Biochemist: The target is uL22, a protein of the bacterial large ribosomal subunit, and the binder is a nanobody.

Target sequence: MGAQGSGLRASLRRVHLSPQKARLVLNMVRGRQIEDAQQILQHSTKKGARLVLKLLNSAIANARERNVRGSGEIDIDRLWVTGAWADMGRPLKRYMPRAQGRASPIRKRFSHLTLVLSEK

Starting nanobody: EVQLVESGGGLVQPGGSLRLSCAASGFTINDYAMAWFRQAPGKEREFVAESVAGYPTDYGASVVGRFTMSRDDSKNTVYLQMNSLRAEDTAVYYCAAEALLVVDGQGLYWGQGTLVTVSS

The predicted pose of the binder on its target:
């Protein structure tokens, strides 16, 4: 689910919000132009909206930096939230075998949030 | 450029103590999940500890109660205090860093490792 062509992928890990609650917020912005998405998130009182707004703004800032350094690689006026999802967040230790450790449940309150911004 | 440099490894007797350091450059450790892993000869890499700012440190079952991970934000450095060392703690110890917020980039970095030998 990486970016295609001029798109951007941004992720925020170890978010203290359940995937179900995160998806409610992400559903509000999926398929929206980034300015509309910002307005929706800014007017929401949900804690998850603040987190998604932070992630969205970081992705937009990255796109602007590429334009300053590149020759118009990304047209900000045409960016849309083309992907938005939440996965159960997993700690770094999941990259290693757990043969000697006691089993610990992965905490379901963590989320890994992902946005994809693409030109339309 | 992101770099992780481990130090403090060496030869120590069973029951002894050793303190490892991991100096980070190119990023602020508060923006990353910082972790220690180890790999003994002929074995798979094993989780040791993970620290994320604002959360309790997580430890592997084989080291809990004996090892303590800490951080010094002013030096951008994490430490692993290893007490009551055993022969099975002999390994190359690696520092790892995983970014909490990633926009189109590499988010996971490893140090080169430092050797700890526990032997009479």
């Amino acid at each position: 689910m990486g970016a295609q062509g001029s798109g951007l992928r941004a992720s925020l890990r170890r978010v203290h919000l359940s995937p179900q609650k995160a998806r409610l917020v992400l559903n509000m912005v999926r398929g929206r132009q980034i300015e509309d998405a910002q307005q929706i998130l800014q007017h929401s009182t949900k804690k998850g909206a603040r987190l998604v707004l932070k992630l969205l703004n970081s992705a937009i800032a990255n796109a602007r930096e590429r334009n300053v350094r590149g020759s118009g690689e990304i047209d900000i006026d045409r960016l849309w939230v083309t992907g938005a999802w939440a996965d159960m967040g997993r700690p770094l230790k999941r990259y290693m075998p757990r043969a000697q450790g006691r089993a610990s449940p992965i905490r379901k309150r963590f989320s890994h949030l992902t946005l994809v911004l693409s030109e339309k | 450029e992101v770099q992780l440099v481990e130090s403090g490894g060496g030869l120590v007797q069973p029951g002894g103590s050793l303190r490892l350091s991991c100096a980070a450059s190119g990023f602020t450790i508060n923006d990353y999940a910082m972790a220690w892993f180890r790999q003994a000869p002929g074995k798979e890499r094993e989780f040791v500890a993970e620290s994320v700012a604002g959360y309790p440190t997580d430890y592997g079952a084989s080291v809990v109660g004996r090892f303590t991970m800490s951080r010094d934000d002013s030096k951008n450095t994490v430490y692993l205090q290893m007490n009551s060392l055993r022969a099975e703690d002999t390994a190359v110890y690696y520092c790892a860093a995983e970014a909490l917020l990633v926009v189109d980039g590499q988010g996971l970095y490893w140090g080169q490792g430092t050797l700890v030998t526990v032997s009479s």

Where does it sit?

Structural biologist: Its CDR3 runs along the target strand from Leu8 to Arg13, beside the helix carrying Ser58 and Arg66. CDR2 and the framework meet target Arg14, His16 and the stretch around Lys93. Numbering is sequential along each chain, with no antibody scheme. All structures and outcomes here are computed, not measured.

Biochemist: Each step edits the nanobody and is compared with the baseline, the best design so far. What about p.Ala99Asp/p.Asp104Gly?

Structural biologist: In CDR3, Ala99 hydrogen-bonds through its backbone to target Arg13. Asp104 bonds to the backbone of target Arg9, touches Leu8 and forms a salt bridge with Arg66. The pair is predicted to be severely damaging. No reliable complex emerges; losing the Asp104 anchor is a plausible cause, though Asp99 may contribute.

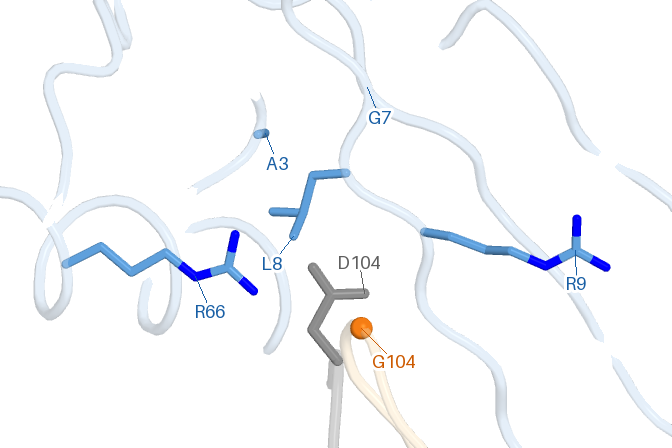
The p.Asp104Gly site near target Leu8, Arg9 and Arg66, with the old side chain gray, the new one orange and target residues blue. In every panel, a dashed line is a polar contact in that particular model; a bond that most other predictions lack is treated as absent in the text.

Biochemist: And p.Ala99Gly/p.Leu101Glu?

Structural biologist: Ala99 has that bond to target Arg13, while Leu101 rests on target Leu12 and Ser58. The prediction is that this is harmful. Gly99 only grazes Arg13. Glu101 hydrogen-bonds to Ser58, but lies against target Leu12 and Leu55, probably poor surroundings for a charge.

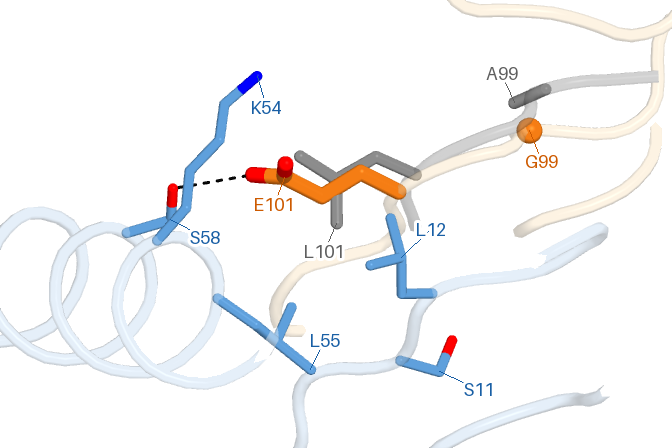
Edits p.Ala99Gly/p.Leu101Glu with target Leu12, Leu55 and Ser58.

Biochemist: What does p.Leu101Ile/p.Val103Ile do?

Structural biologist: Leu101 touches target Leu12 and Ser58, and Val103 touches target Ala10, Ser58, Ala59 and Asn62. This is predicted to be advantageous and becomes the baseline. Both isoleucines keep those partners, with Ile101 adding target Lys54 and Leu55, and Ile103 adding Leu8. Together they seem to fill the space between strand and helix better.

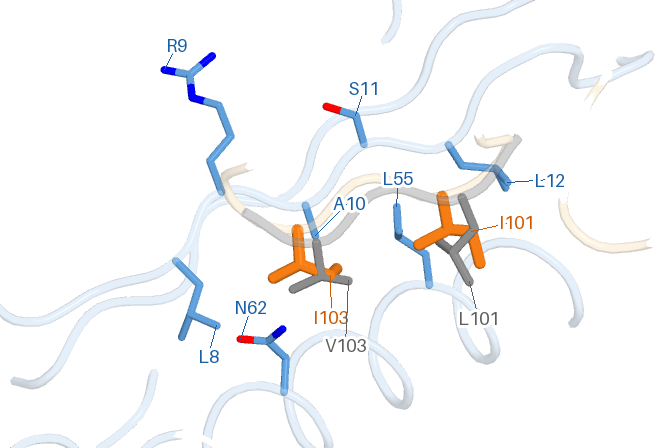
Edits p.Leu101Ile/p.Val103Ile with target Leu8, Ala10, Leu12, Leu55 and Asn62.

Biochemist: How about p.Asp58Phe/p.Leu100Gly?

Structural biologist: Asp58, in CDR2, forms a salt bridge with target Lys93. Leu100 pairs its backbone with target Arg13 and leans on Arg14. The step is predicted to be damaging. Phe58 trades the bridge for contact with target Arg94. Gly100 keeps the backbone bond but no longer covers Arg14, which also loses its bridge to binder Glu50. That weaker hold on Arg14 may be the cost.

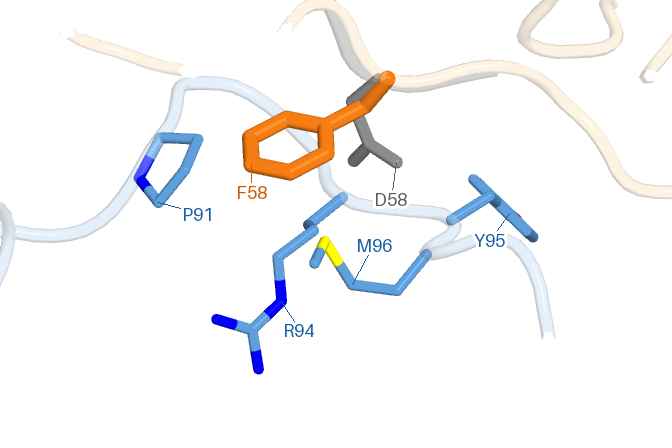
Edit p.Asp58Phe near target Arg94, Tyr95 and Met96, with the old binder laid onto the new pose.

Biochemist: Take p.Ala33Gly/p.Glu50His/p.Tyr55Lys.

Structural biologist: Ala33, in CDR1, touches target Arg14. In CDR2, Glu50 pairs with that arginine's charge, and Tyr55 lies against target His16. Together the edits are predicted to be very harmful, leaving no trustworthy pose. Removing an acid and adding a lysine probably suits this basic surface badly, but the effects cannot be separated.

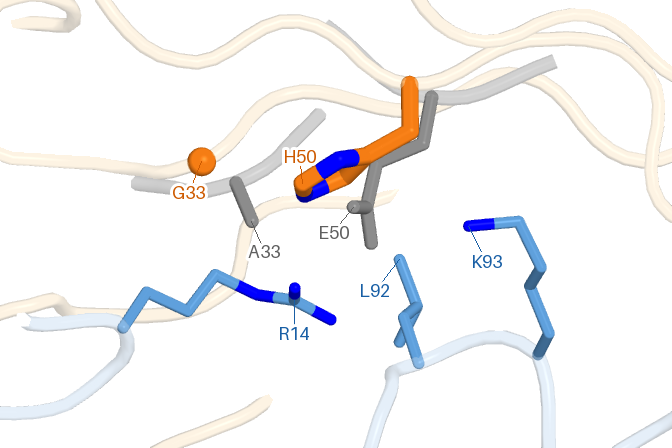
Edits p.Ala33Gly/p.Glu50His with target Arg14, Leu92 and Lys93.

Biochemist: And p.Ala33Pro/p.Val102Ala?

Structural biologist: Ala33 sits against target Arg14, and Val102 shares a backbone hydrogen bond with target Ser11. Heavy damage is predicted, with no dependable placement of the nanobody. Alanine could still make that backbone bond, so I suspect proline of distorting the region around binder position 33.

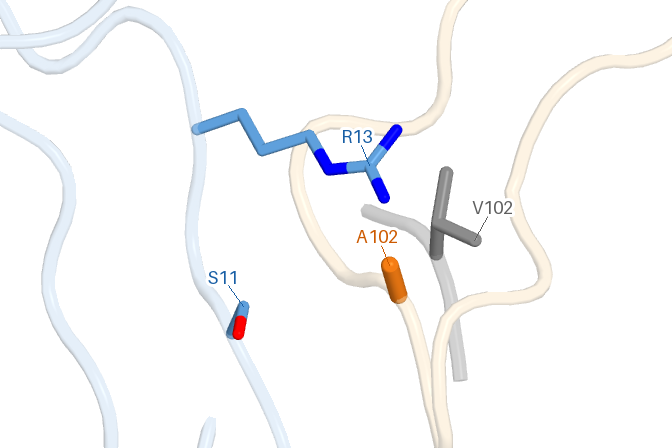
The p.Val102Ala site with target Ser11 and Arg13.

Biochemist: What happens with p.Val102Gly/p.Leu108Lys?

Structural biologist: Val102 has the backbone bond to target Ser11, and Leu108, later in CDR3, just brushes target Leu92. These edits are predicted to be tolerated, without displacing the baseline. Gly102 keeps the bond, and binder Lys108 finds no stable partner. The pose shifts, bringing binder Phe47 and Glu50 to target Arg94, while Ile103 loses some packing. Neither original side chain appears essential.

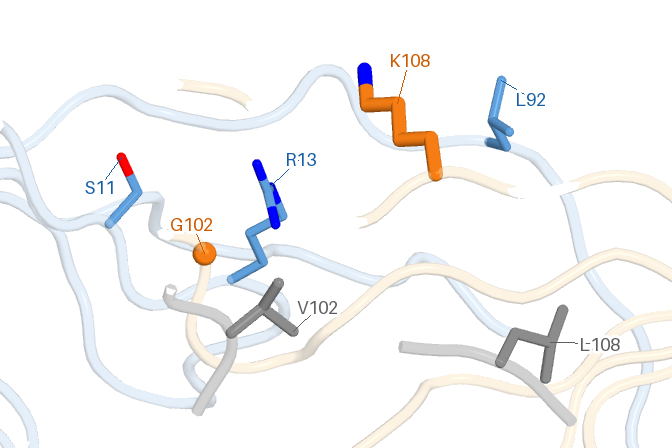
Edits p.Val102Gly/p.Leu108Lys with target Ser11, Arg13 and Leu92.

Biochemist: What about p.Asp58Ser/p.Asp104Ser?

Structural biologist: These aspartates form salt bridges with target Lys93 and Arg66 respectively, and Asp104 also engages Leu8 and Arg9. Replacing both is predicted to be harmful. Ser58 hardly reaches Lys93. Ser104 still bonds to the Arg9 backbone but loses Leu8 and Arg66, suggesting that those hydrogen bonds alone are not enough.

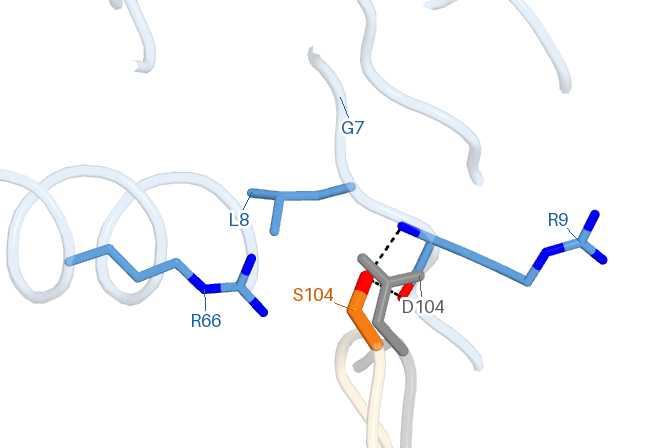
Edit p.Asp104Ser with target Leu8, Arg9 and Arg66.

Biochemist: And p.Asp58Gly/p.Leu100Tyr?

Structural biologist: Asp58 pairs with target Lys93, while Leu100 meets the Arg13 backbone and rests on Arg14. This combination is predicted to be helpful, and it is the new baseline. Tyr100 keeps both contacts, perhaps offering the arginine a broader surface. Gly58 only skims the target, but binder Phe47 and Glu50 now engage target Arg94, and Tyr55 reaches target Lys108. Either edit could be responsible, but the Lys93 bridge is evidently dispensable here.

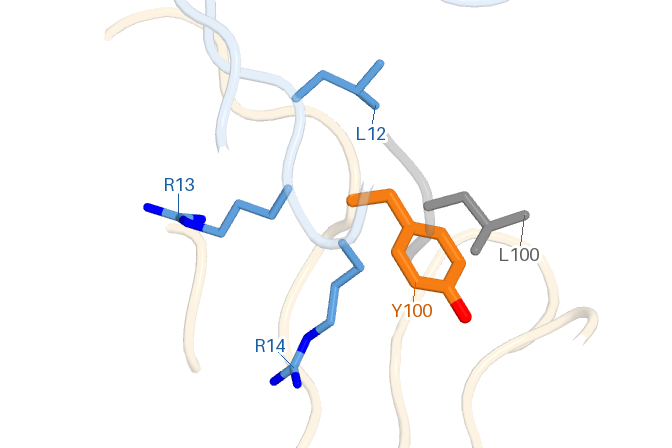
Edit p.Leu100Tyr with target Leu12, Arg13 and Arg14.

Biochemist: How does p.Val52Gln/p.Ala99Glu/p.Ile103Ser fare?

Structural biologist: Val52, in CDR2, touches target Arg14, Ala99 now grazes Arg13, and Ile103 nestles between the target's strand and helix. The trio is predicted to be strongly damaging. With no credible complex to inspect, I can only infer that polar replacements spoil the nonpolar packing, or that position 99 dislikes an acid.

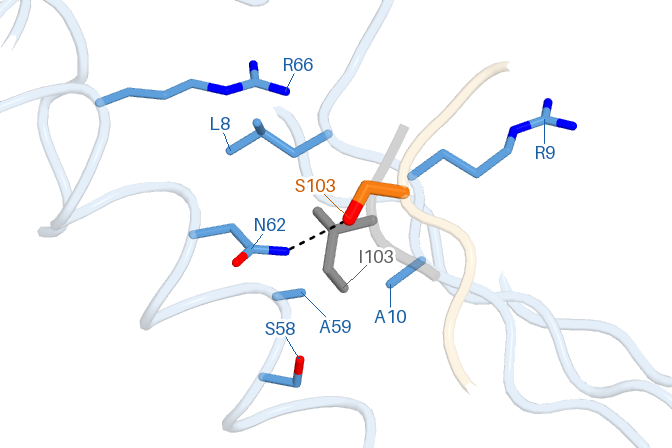
The p.Ile103Ser site with target Leu8, Ala10, Ser58, Ala59 and Asn62.

Biochemist: Consider p.Thr57Val/p.Glu98Asp.

Structural biologist: Thr57, in CDR2, lightly touches target Tyr95, Met96 and Ile106. Glu98, in CDR3, forms salt bridges with target Arg13 and Arg14. The edits are predicted to be harmless but bring no gain, so the baseline stays. Val57 remains peripheral and Asp98 keeps both bridges, so charge seems to matter more than length at 98.

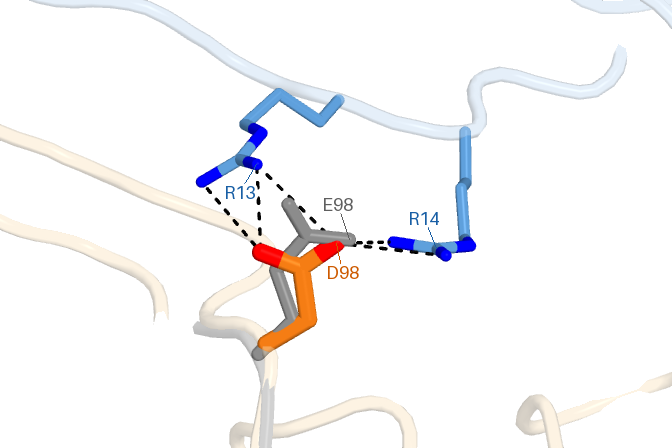
Edit p.Glu98Asp with target Arg13 and Arg14.

Biochemist: And p.Asp104Glu/p.Gly107Asp?

Structural biologist: Asp104 engages target Leu8, Arg9 and Arg66, whereas Gly107, in CDR3, has no lasting contact. This is predicted to be highly harmful. Glu104 keeps the Arg66 bridge and Asp107 gains one with target Arg13, but the backbone-to-backbone bond with Arg9 disappears, and binder Ile103 leaves target Ala59. Strand pairing may outweigh an extra charge pair, although the contacts hardly explain so large a drop.

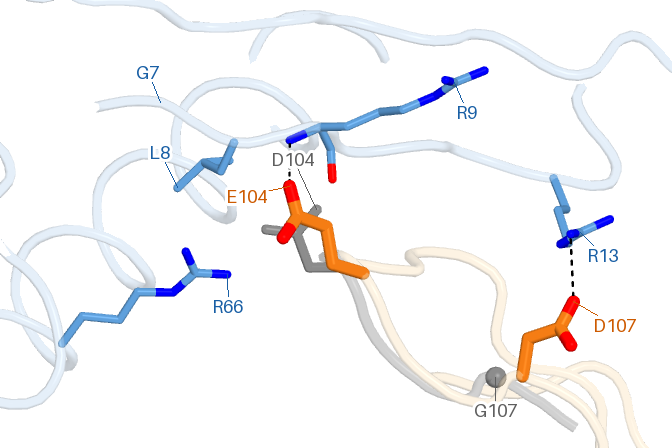
Edits p.Asp104Glu/p.Gly107Asp with target Arg9, Arg13 and Arg66.

Biochemist: What of p.Ile101Glu/p.Val102Tyr?

Structural biologist: Ile101 fits against target Leu12, Lys54, Leu55 and Ser58, and Val102 pairs with the Ser11 backbone. The pair is predicted to be very damaging, and no convincing pose results. Glutamate at 101 has now featured in two setbacks, consistent with a hydrophobic preference, though tyrosine's bulk may also interfere.

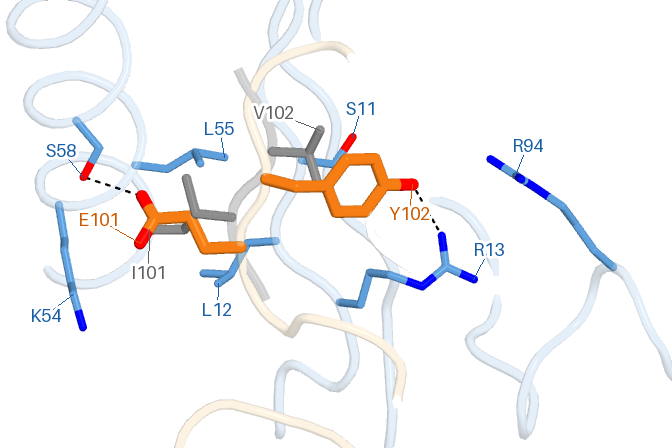
Edits p.Ile101Glu/p.Val102Tyr with target Ser11, Leu12, Lys54, Leu55 and Ser58.

Biochemist: And p.Tyr55Ile/p.Ile103Val?

Structural biologist: Tyr55 touches target His16, Lys108 and Phe110, and Ile103 spans target Leu8, Ala10, Ser58, Ala59 and Asn62. The step is predicted to be tolerated, about level with the baseline, which stands. Ile55 loses target Lys108 and Val103 loses Ser58, but the remaining packing apparently suffices.

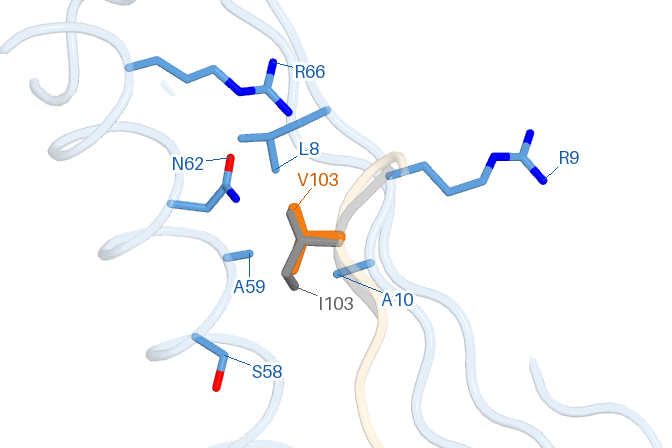
Edit p.Ile103Val with target Leu8, Ala10, Ser58, Ala59 and Asn62.

Biochemist: What does p.Tyr59Phe/p.Val102Ser/p.Gly107Ser give?

Structural biologist: Tyr59, in CDR2, bonds backbone to backbone with target Tyr95 and rests on Pro97. Val102 pairs with target Ser11, and Gly107 has no steady partner. The set is predicted to be advantageous and is carried forward as the baseline. Phe59 and Ser102 preserve the old contacts. Both serines hydrogen-bond to target Arg13, and binder Ala99 regains its bond there. This network around the arginine is the likeliest reason.

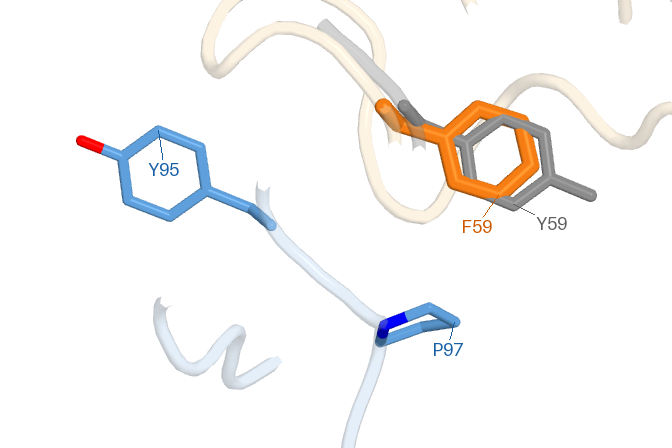
Edit p.Tyr59Phe with target Tyr95 and Pro97.

Biochemist: How about p.Phe59Tyr/p.Ser102Thr/p.Asp104Gly?

Structural biologist: Phe59 meets target Tyr95 and Pro97, Ser102 bonds to Ser11 and Arg13, and Asp104 holds Leu8, Arg9 and Arg66. The predicted effect is harmful. Tyr59 and Thr102 reproduce their predecessors' contacts, but Gly104 retains only the backbone pairing with Arg9, and binder Ile103 slips off target Leu8. That points to the missing aspartate.

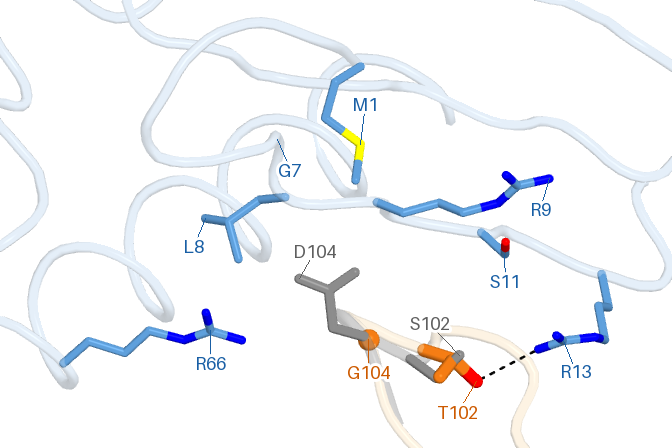
Edits p.Ser102Thr/p.Asp104Gly with target Arg9, Ser11, Arg13 and Arg66.

Biochemist: And p.Ser102Val/p.Ile103Val?

Structural biologist: Ser102 bonds to target Ser11 and Arg13, and Ile103 packs between strand and helix. Restoring both valines is predicted to be damaging. Val102 cannot hydrogen-bond to Arg13 through its side chain, and binder Ala99 loses its bond too. Val103 gives up target Ser58, and binder Ile101 leaves Leu55. Since Val103 was tolerated in an earlier pair, the lost serine hydroxyl is the likelier cause.

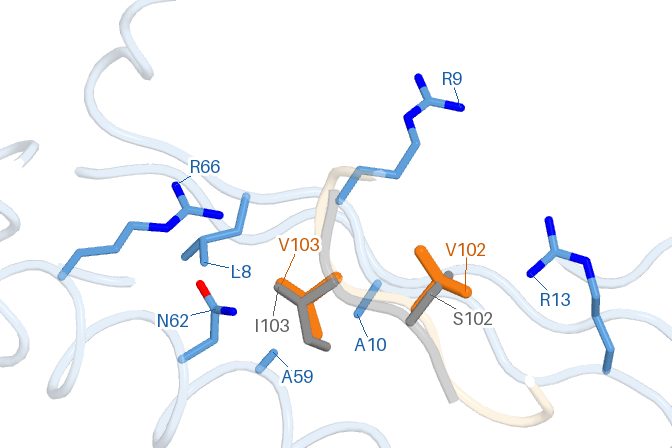
Edits p.Ser102Val/p.Ile103Val with target Ala10, Arg13, Ala59 and Asn62.

Biochemist: Which design comes out best overall?

Structural biologist: The one carrying p.Asp58Gly/p.Tyr59Phe/p.Leu100Tyr/p.Leu101Ile/p.Val102Ser/p.Val103Ile/p.Gly107Ser. It is predicted to be far better than the start, with a confidently modelled interface.

Final nanobody: EVQLVESGGGLVQPGGSLRLSCAASGFTINDYAMAWFRQAPGKEREFVAESVAGYPTGFGASVVGRFTMSRDDSKNTVYLQMNSLRAEDTAVYYCAAEAYISIDGQSLYWGQGTLVTVSS

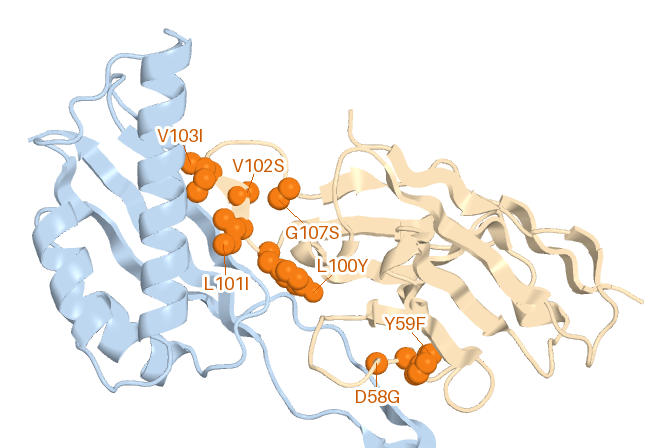
The whole final complex, with the target pale blue, the binder pale orange and side chains that differ from the start as orange spheres.

Biochemist: So what does this target want from a binder?

Structural biologist: The predictions favor a CDR3 that pairs along its strand, with binder positions 100, 102 and 104 bonding to the backbones of target Arg13, Ser11 and Arg9. Between those, 101 and 103 should be hydrophobic and face the helix: isoleucine suits both, and valine can serve at 103. Aspartate is favored at 104, beside target Arg66, since every step replacing it fares worse.

Around target Arg13 and Arg14, they favor acids at binder 50 and 98, small hydroxyl side chains at 102 and 107, and a substantial side chain such as tyrosine at 100. In CDR2, the best design has glycine at 58, aromatic or aliphatic bulk works at 55 against target His16 and Phe110, and an aromatic residue at 59 lies on target Pro97.

They disfavor glutamate at 101, serine at 103, glycine at 100, and replacing Ala33 or Ala99 with the residues tried, though each of these edits comes with others and the blame is shared. Even on this basic surface, an added salt bridge is not favored when strand pairing is lost with it.